# Tuning a nanobody against UPF0235 protein VITFI_CDS1612

The target is the bacterial UPF0235 protein VITFI_CDS1612.

Target sequence: MARITLYCQPGAKQTQLAGLHDGKPKIQLKAPPVDGEANKALIAFLAARCGVAKSAITIEMGAASRIKRVDVNGVTDAELLAALDLPTP

Starting nanobody, numbered sequentially rather than by an antibody scheme: EVQLVESGGGLVQPGGSLRLSCAASGFKVSSYWMSWVRQAPGKGLEWIGTIVDEFMTLYNPSLKSLVTISRDNSKNTLYLQMNSLRAEDTATYYCAALILTEEDGKLKKTLYWGQGTTVTVSS

Predicted complex (target, then binder):
């Protein structure tokens, strides 16, 4: 299981990684800025990138916040970063 | 002005331990991914590890049992603890800050480097 804190920005033109916000990977989400829709878009994005089922992803903290702590079952920390095209050696 | 200044290098005996420091100024270490990288004489750069946040630190698998990366946000300082040192750990050790930005859907990676601190492991 991998765990990471993300900065989520709904209402974007497309769902994508957009650098860092205060050290947190920033994810722009093509979804309305309402909690249920943004969370669905985030889970779909992570599941597709990691090659896991949507049920493997839990928003552990911050469901109603831009700053979200997520758990991804079925991947390591390094695999999560690689799946997000973030730097690994 | 952004600066990274490594310190704590020196001569150490085989089997010994050493803690390196990287003092940052001009930015907060908590706002960037921070890495340690080393370069042995006549060799290329070898990544040691990267601290992402309070829950995620990634290490080079070949070094994972020998090193620990930490940071103290109140001192704006990154640390590298090294144990069971051997002659092959002789190198210049650098800290680096990773800047990730987005352009047209693509991530751009920029590194700021310190000047390095030298560790010599010898009898």
């Amino acid at each position: 299981m991998a765990r990471i804190t993300l900065y989520c920005q709904p209402g974007a033109k497309q769902t994508q990684l957009a650098g860092l916000h205060d050290g947190k990977p920033k994810i722009q989400l093509k979804a309305p800025p309402v909690d249920g829709e943004a969370n669905k878009a985030l889970i779909a994005f992570l599941a597709a990138r990691c090659g896991v089922a949507k049920s493997a992803i839990t928003i552990e903290m911050g469901a109603a916040s831009r700053i979200k702590r997520v758990d991804v079952n079925g991947v390591t920390d390094a695999e999560l970063l690689a799946a997000l095209d973030l730097p690994t050696p | 002005e952004v600066q990274l200044v490594e310190s704590g290098g020196g001569l150490v005996q085989p089997g010994g331990s050493l803690r390196l420091s990287c003092a940052a100024s001009g930015f907060k270490v908590s706002s960037y991914w921070m890495s340690w990288v080393r370069q042995a004489p006549g060799k290329g750069l070898e990544w040691i590890g990267t601290i992402v946040d309070e829950f995620m630190t990634l290490y080079n698998p070949s070094l994972k049992s020998l090193v620990t990366i930490s940071r103290d946000n109140s001192k704006n300082t990154l640390y590298l603890q090294m144990n069971s040192l051997r002659a092959e750990d002789t190198a210049t050790y650098y800290c680096a800050a990773l800047i990730l930005t987005e352009e047209d859907g693509k991530l751009k990676k920029t590194l700021y480097w310190g000047q390095g601190t030298t560790v010599t492991v010898s009898s």

All structures here are computer models, and every effect on binding is predicted from them rather than measured.

## CDR1, CDR2 and the target's C-terminal end

What is the verdict on the binder replacements S30T/T50V? Beneficial, by prediction. Binder position 30 only grazes target D22 and G23 with either side chain. T50 has no stable partner, whereas V50 rests against target P89. Exchanging a hydroxyl for a methyl plausibly suits that nonpolar ring, although this mutant cannot separate the two replacements. Both enter the working design, the best so far and the basis for each new mutant.

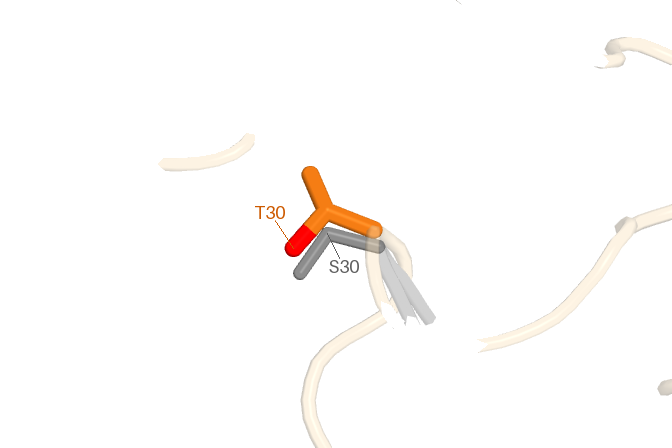
S30T, with no target residue near enough to draw; close-ups show the old side chain gray, the new one orange and target residues blue. The close-ups each come from a single predicted structure, whose polar contacts are dashed; a bond that most other predictions lack is treated as absent in the text.

In the model, does L58V tighten or loosen the complex? It tightens it. Binder L58 touches target D77, A78 and L81 in a helix, plus P89. The shorter valine keeps only A78 and P89, while binder K109 gains contact with target P87. A compact side chain may fit more comfortably here, though the contacts alone do not explain the gain. V58 is kept.

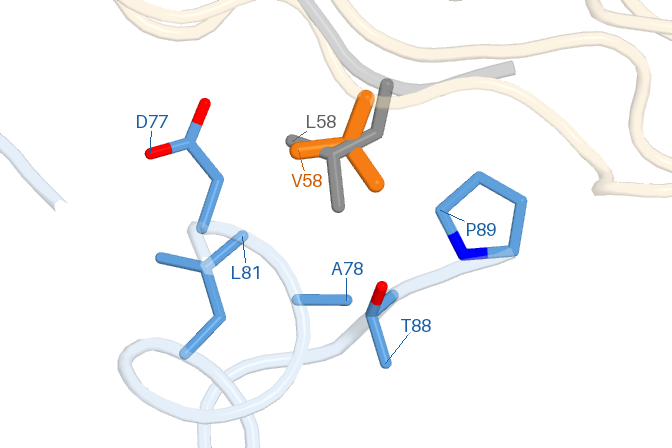
L58V beside target D77, A78, L81, T88 and P89.

## Around target L20, P87 and P89

Would the L100I mutant be a stronger or a weaker candidate for binding? Stronger, the prediction suggests. Both isomers lie against target G19, L20 and P87 and share a backbone hydrogen bond with L20. Elsewhere, binder V52 now meets target I4. Isoleucine branches close to the backbone and favors extended conformations, which may help CDR3 pair with this target strand. I100 joins the working design.

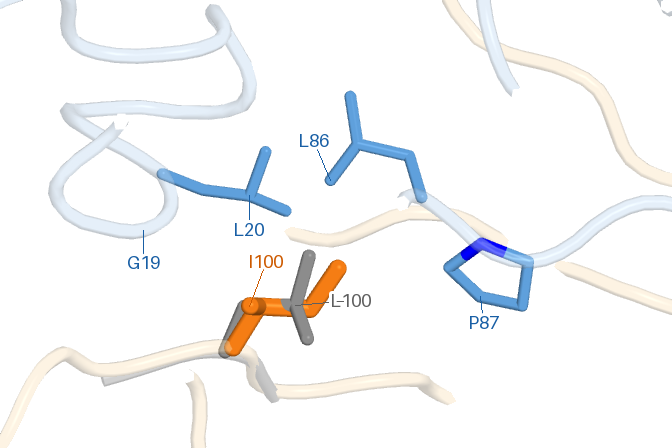
L100I with target G19, L20, L86 and P87.

Is V50T harmful or helpful to the complex? It is predicted to be very harmful. Restoring threonine removes this position's contact with target P89, and binder W47 loses target P87, although binder W33 picks up target P25. This reversal isolates position 50. Since the two side chains are nearly the same shape, the nonpolar character of valine is probably what matters. V50 stays.

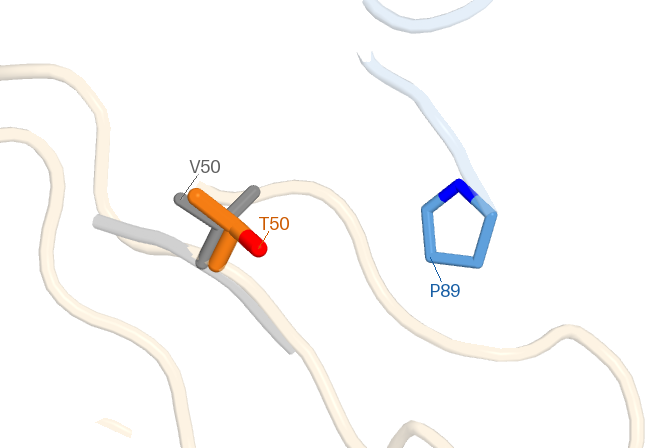
V50T next to target P89.

## The target's D22–G23 loop and nearby strands

How does D53L fare? Much worse, in the model. Binder D53 hydrogen-bonds to the backbone of target T5, which a leucine side chain cannot do. L53 leans on target P25 instead, and the binder shifts. New backbone bonds form, but binder S31 loses its hydrogen bonds to target D22 and G23, and binder W33 loses its bond to G23. The aspartate appears to help position the binder, and it is retained.

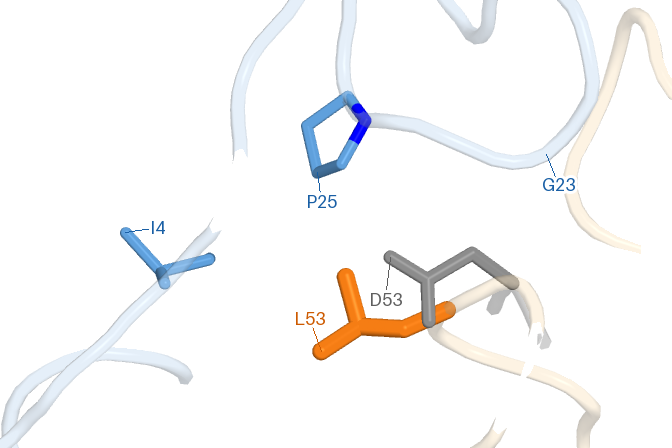
D53L near target I4, G23 and P25, with the old binder laid onto the new pose.

Does S31N/L107I tighten or loosen the modelled complex? It loosens it greatly. Binder N31 keeps the backbone bond to target G23 but lacks serine's hydrogen bond to D22. In CDR3, L107 reaches target L17, A18 and D85, while I107 holds only L17. A new contact between binder I100 and target L86 does not compensate. Either replacement could be responsible, and neither is kept.

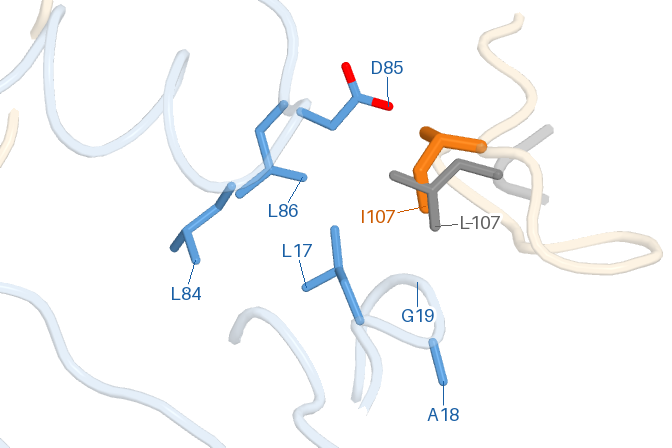
L107I among target L17, A18, G19, L84, D85 and L86.

Would W33L/D53N make a stronger or a weaker candidate? Weaker, as computed. Binder N53 preserves the bond to the backbone of target T5. Binder W33 spans target L20, L81, L86 and P87 and hydrogen-bonds to the G23 backbone, but leucine retains only L20 and L86. CDR2 gains contacts on the target helix while CDR3 loses some of its own. Losing the broad indole ring is a likely cause, though the lost charge at position 53 may contribute. Both replacements are dropped.

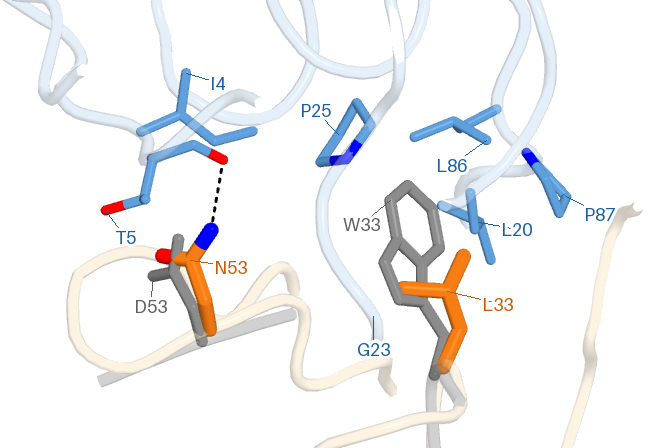
W33L/D53N with target residues including T5, L20, G23, L86 and P87.

Does Y32Q harm or help the complex? It harms it, according to the prediction. Tyrosine and glutamine alike only brush target G23, and the neighboring binder S31 loses its hydrogen bond to target D22. The aromatic ring may support the shape of CDR1, but its direct contacts do not explain the result. Y32 remains.

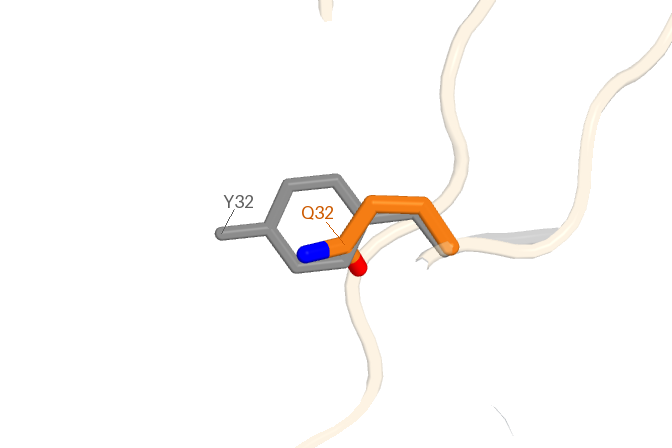
Y32Q, with no target residue close enough to be drawn.

## Target P87 and the binder loops

What is the verdict on I100V? Strongly detrimental, by prediction. Valine keeps the backbone bond to target L20 and still touches G19 and L20, but no longer reaches P87. Binder W33 gains target P25. Branching near the backbone is apparently not enough, and the side chain probably also needs the length to bridge the strand and the C-terminal loop. I100 stays.

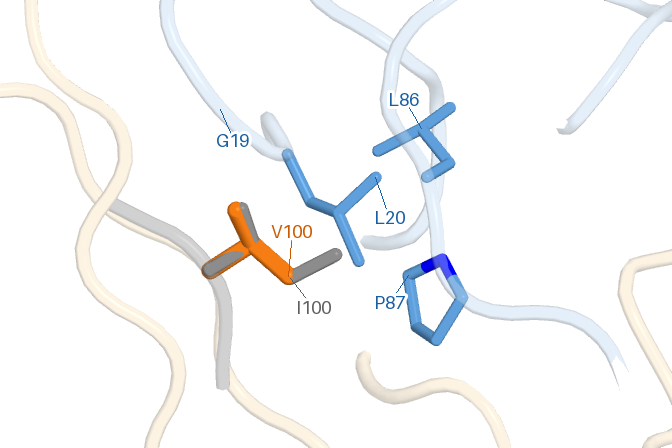
I100V with target G19, L20, L86 and P87.

In the model, is the complex tighter or looser with D53Y/L98F? Far looser. In the working design, D53 bonds to the backbone of target T5 and L98 touches target P87. The mutant cannot be placed reliably on the target, so its contacts are unknown. Either aromatic ring might crowd the interface, and neither is adopted.

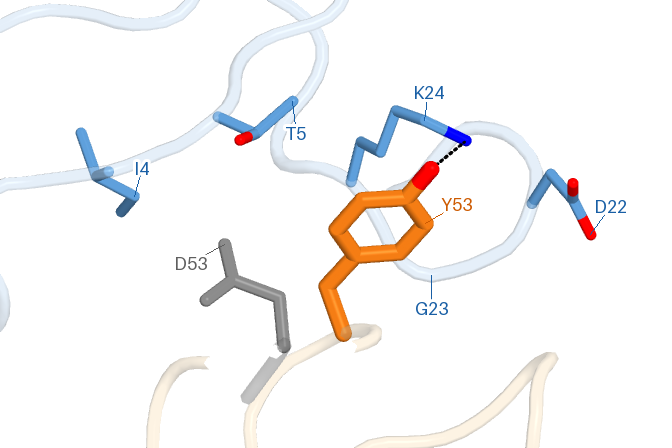
D53Y with target I4, T5, D22, G23 and K24.

Is the K109R mutant a stronger or a weaker candidate? Neither; its predicted binding is about the same. Binder K109 rests on target P87, whereas arginine only skims D85 and P87. Binder L98 also loses touch with that proline. These particular contacts seem dispensable, at least with the positive charge conserved. The working design keeps K109.

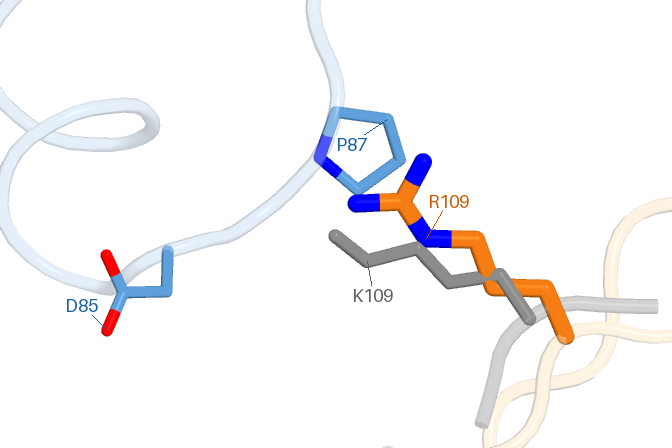
K109R beside target D85 and P87.

## CDR1, CDR3 and target residues 17 to 23

Is S31L/L107I harmful or helpful? Very harmful, the model suggests. No trustworthy arrangement of the complex emerges, so new contacts cannot be read. Leucine could not reproduce the side-chain hydrogen bond from binder S31 to target D22. However, both mutants containing L107I fare badly, which casts suspicion on that replacement without isolating it. The pair is discarded.

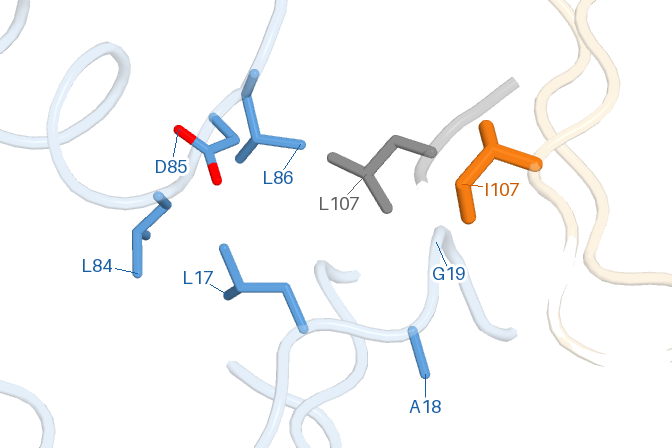
L107I with target residues including L17, A18 and D85.

How does T30P/E102L turn out? Beneficial, as computed. Binder P30, like threonine, hardly meets target D22 and G23, and L102 lies on target A18 as glutamate does. Binder S31 now nestles against D22, and binder W33 against G23. Proline may stiffen CDR1 in a useful shape, or removing the charge at position 102 may help. Both are carried into the working design.

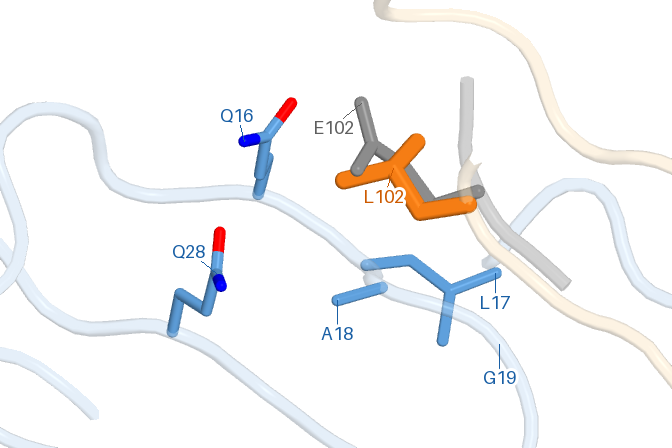
E102L near target Q16, L17, A18, G19 and Q28.

Does L102N tighten or loosen the complex? Neither; the modelled binding is essentially unchanged. Asparagine makes only glancing contact with target A18, where leucine sits more closely. Hydrophobic contact here therefore seems to matter little, so the preceding gain more likely reflects the proline or the removal of glutamate. L102 stays.

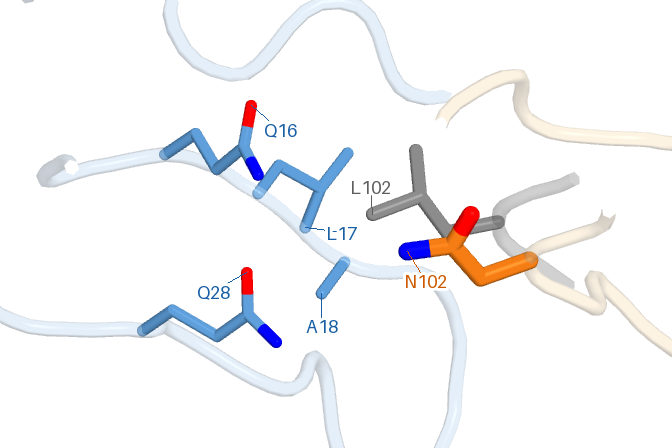
L102N near target Q16, L17, A18 and Q28.

Would S31A/L102H be a stronger or a weaker candidate? Neither; it is predicted to be equivalent. Binder H102 still meets target A18. Binder A31 gives up the hydrogen bond to target D22 but still touches it and keeps the backbone bond to G23, while binder W33 packs less closely on that glycine. Unless the replacements offset each other, the serine hydroxyl is not essential. The working design is unchanged.

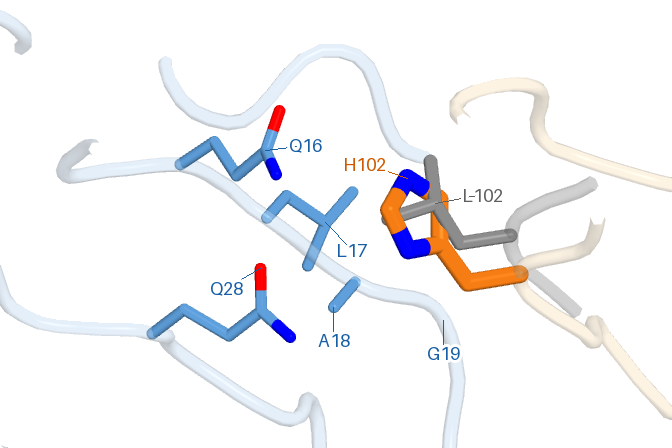
L102H with target Q16, L17, A18, G19 and Q28.

Does L107V harm or help the complex? It harms it severely in the prediction. Binder L107 lies against target L17 and A18, whereas valine scarcely reaches L17 and D85. Binder S31, W33 and I100 also lose packing against target D22, G23 and G19, respectively. Leucine's reach and shape seem important for seating CDR3, which also fits the two L107I mutants. L107 is retained.

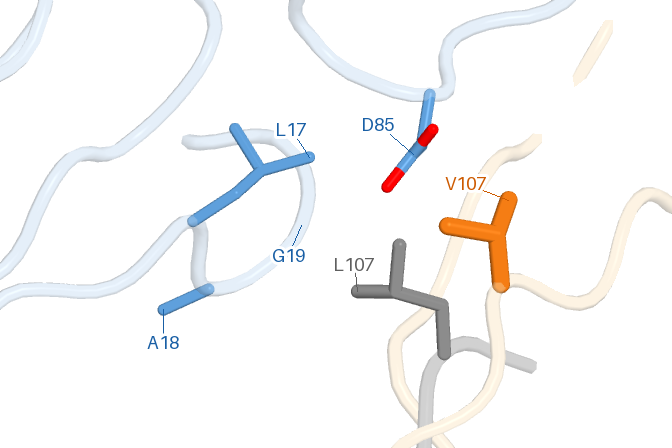
L107V beside target L17, A18, G19 and D85.

## CDR2 and the target helix

What is the verdict on T57I/V58A? Strongly detrimental, in the model. Binder position 57 only brushes target D77 either way. V58 at this stage touches target D77, A78 and P89, but alanine keeps just A78. Despite small gains elsewhere, binder V52 loses target I4 and binder D53 loses its bond to target T5. Alanine is plausibly too small, though T57I may share the blame. Neither is kept.

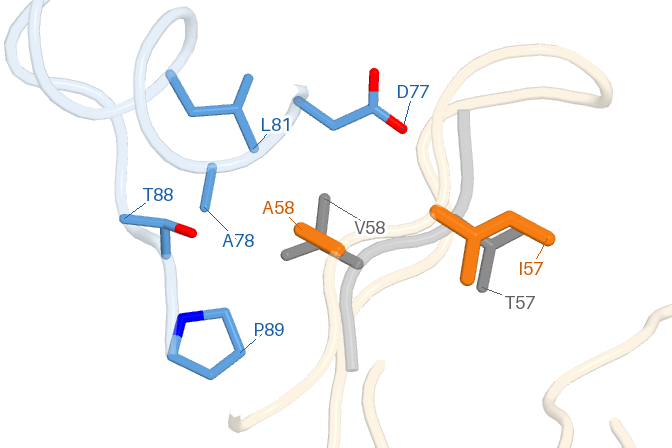
T57I/V58A with target D77, A78, L81, T88 and P89.

## What this target wants from a binder

The best design overall carries S30P/T50V/L58V/L100I/E102L. It is predicted to bind far better than the starting nanobody, and its interface is modelled with confidence.

Its sequence: EVQLVESGGGLVQPGGSLRLSCAASGFKVPSYWMSWVRQAPGKGLEWIGVIVDEFMTVYNPSLKSLVTISRDNSKNTLYLQMNSLRAEDTATYYCAALIITLEDGKLKKTLYWGQGTTVTVSS

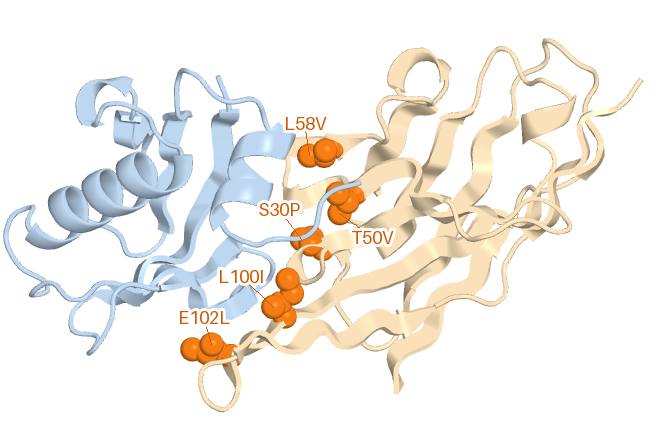
The whole final complex, with the target pale blue, the binder pale orange and side chains that differ from the start as orange spheres.

The predictions favor closely fitted nonpolar side chains. In CDR2, that means valine at 50 against target P89, and valine at 58 between that proline and the helix. In CDR3, it means isoleucine at 100 bridging target L20 and P87, and leucine at 107 on target L17 and A18. Binder W33 covers the central hydrophobic patch, with W47, V52, F55 and M56 adding contacts that are untested by replacement.

The favored pose also has hydrogen bonds to the target backbone, from binder S31 and W33 to G23, from binder D53 to T5, and from binder I100 to L20. In CDR1, the predictions support tyrosine at 32, probably a small residue at 31, and possibly proline at 30. Binder position 102 accepts leucine, asparagine or histidine, and 109 accepts lysine or arginine.

They argue against a polar group at binder position 50, a bulky nonpolar or aromatic residue at 53, and shortening 100 or 107. With less certainty, because the replacements come in pairs, they also disfavor leucine at 33, alanine at 58 and isoleucine at 107.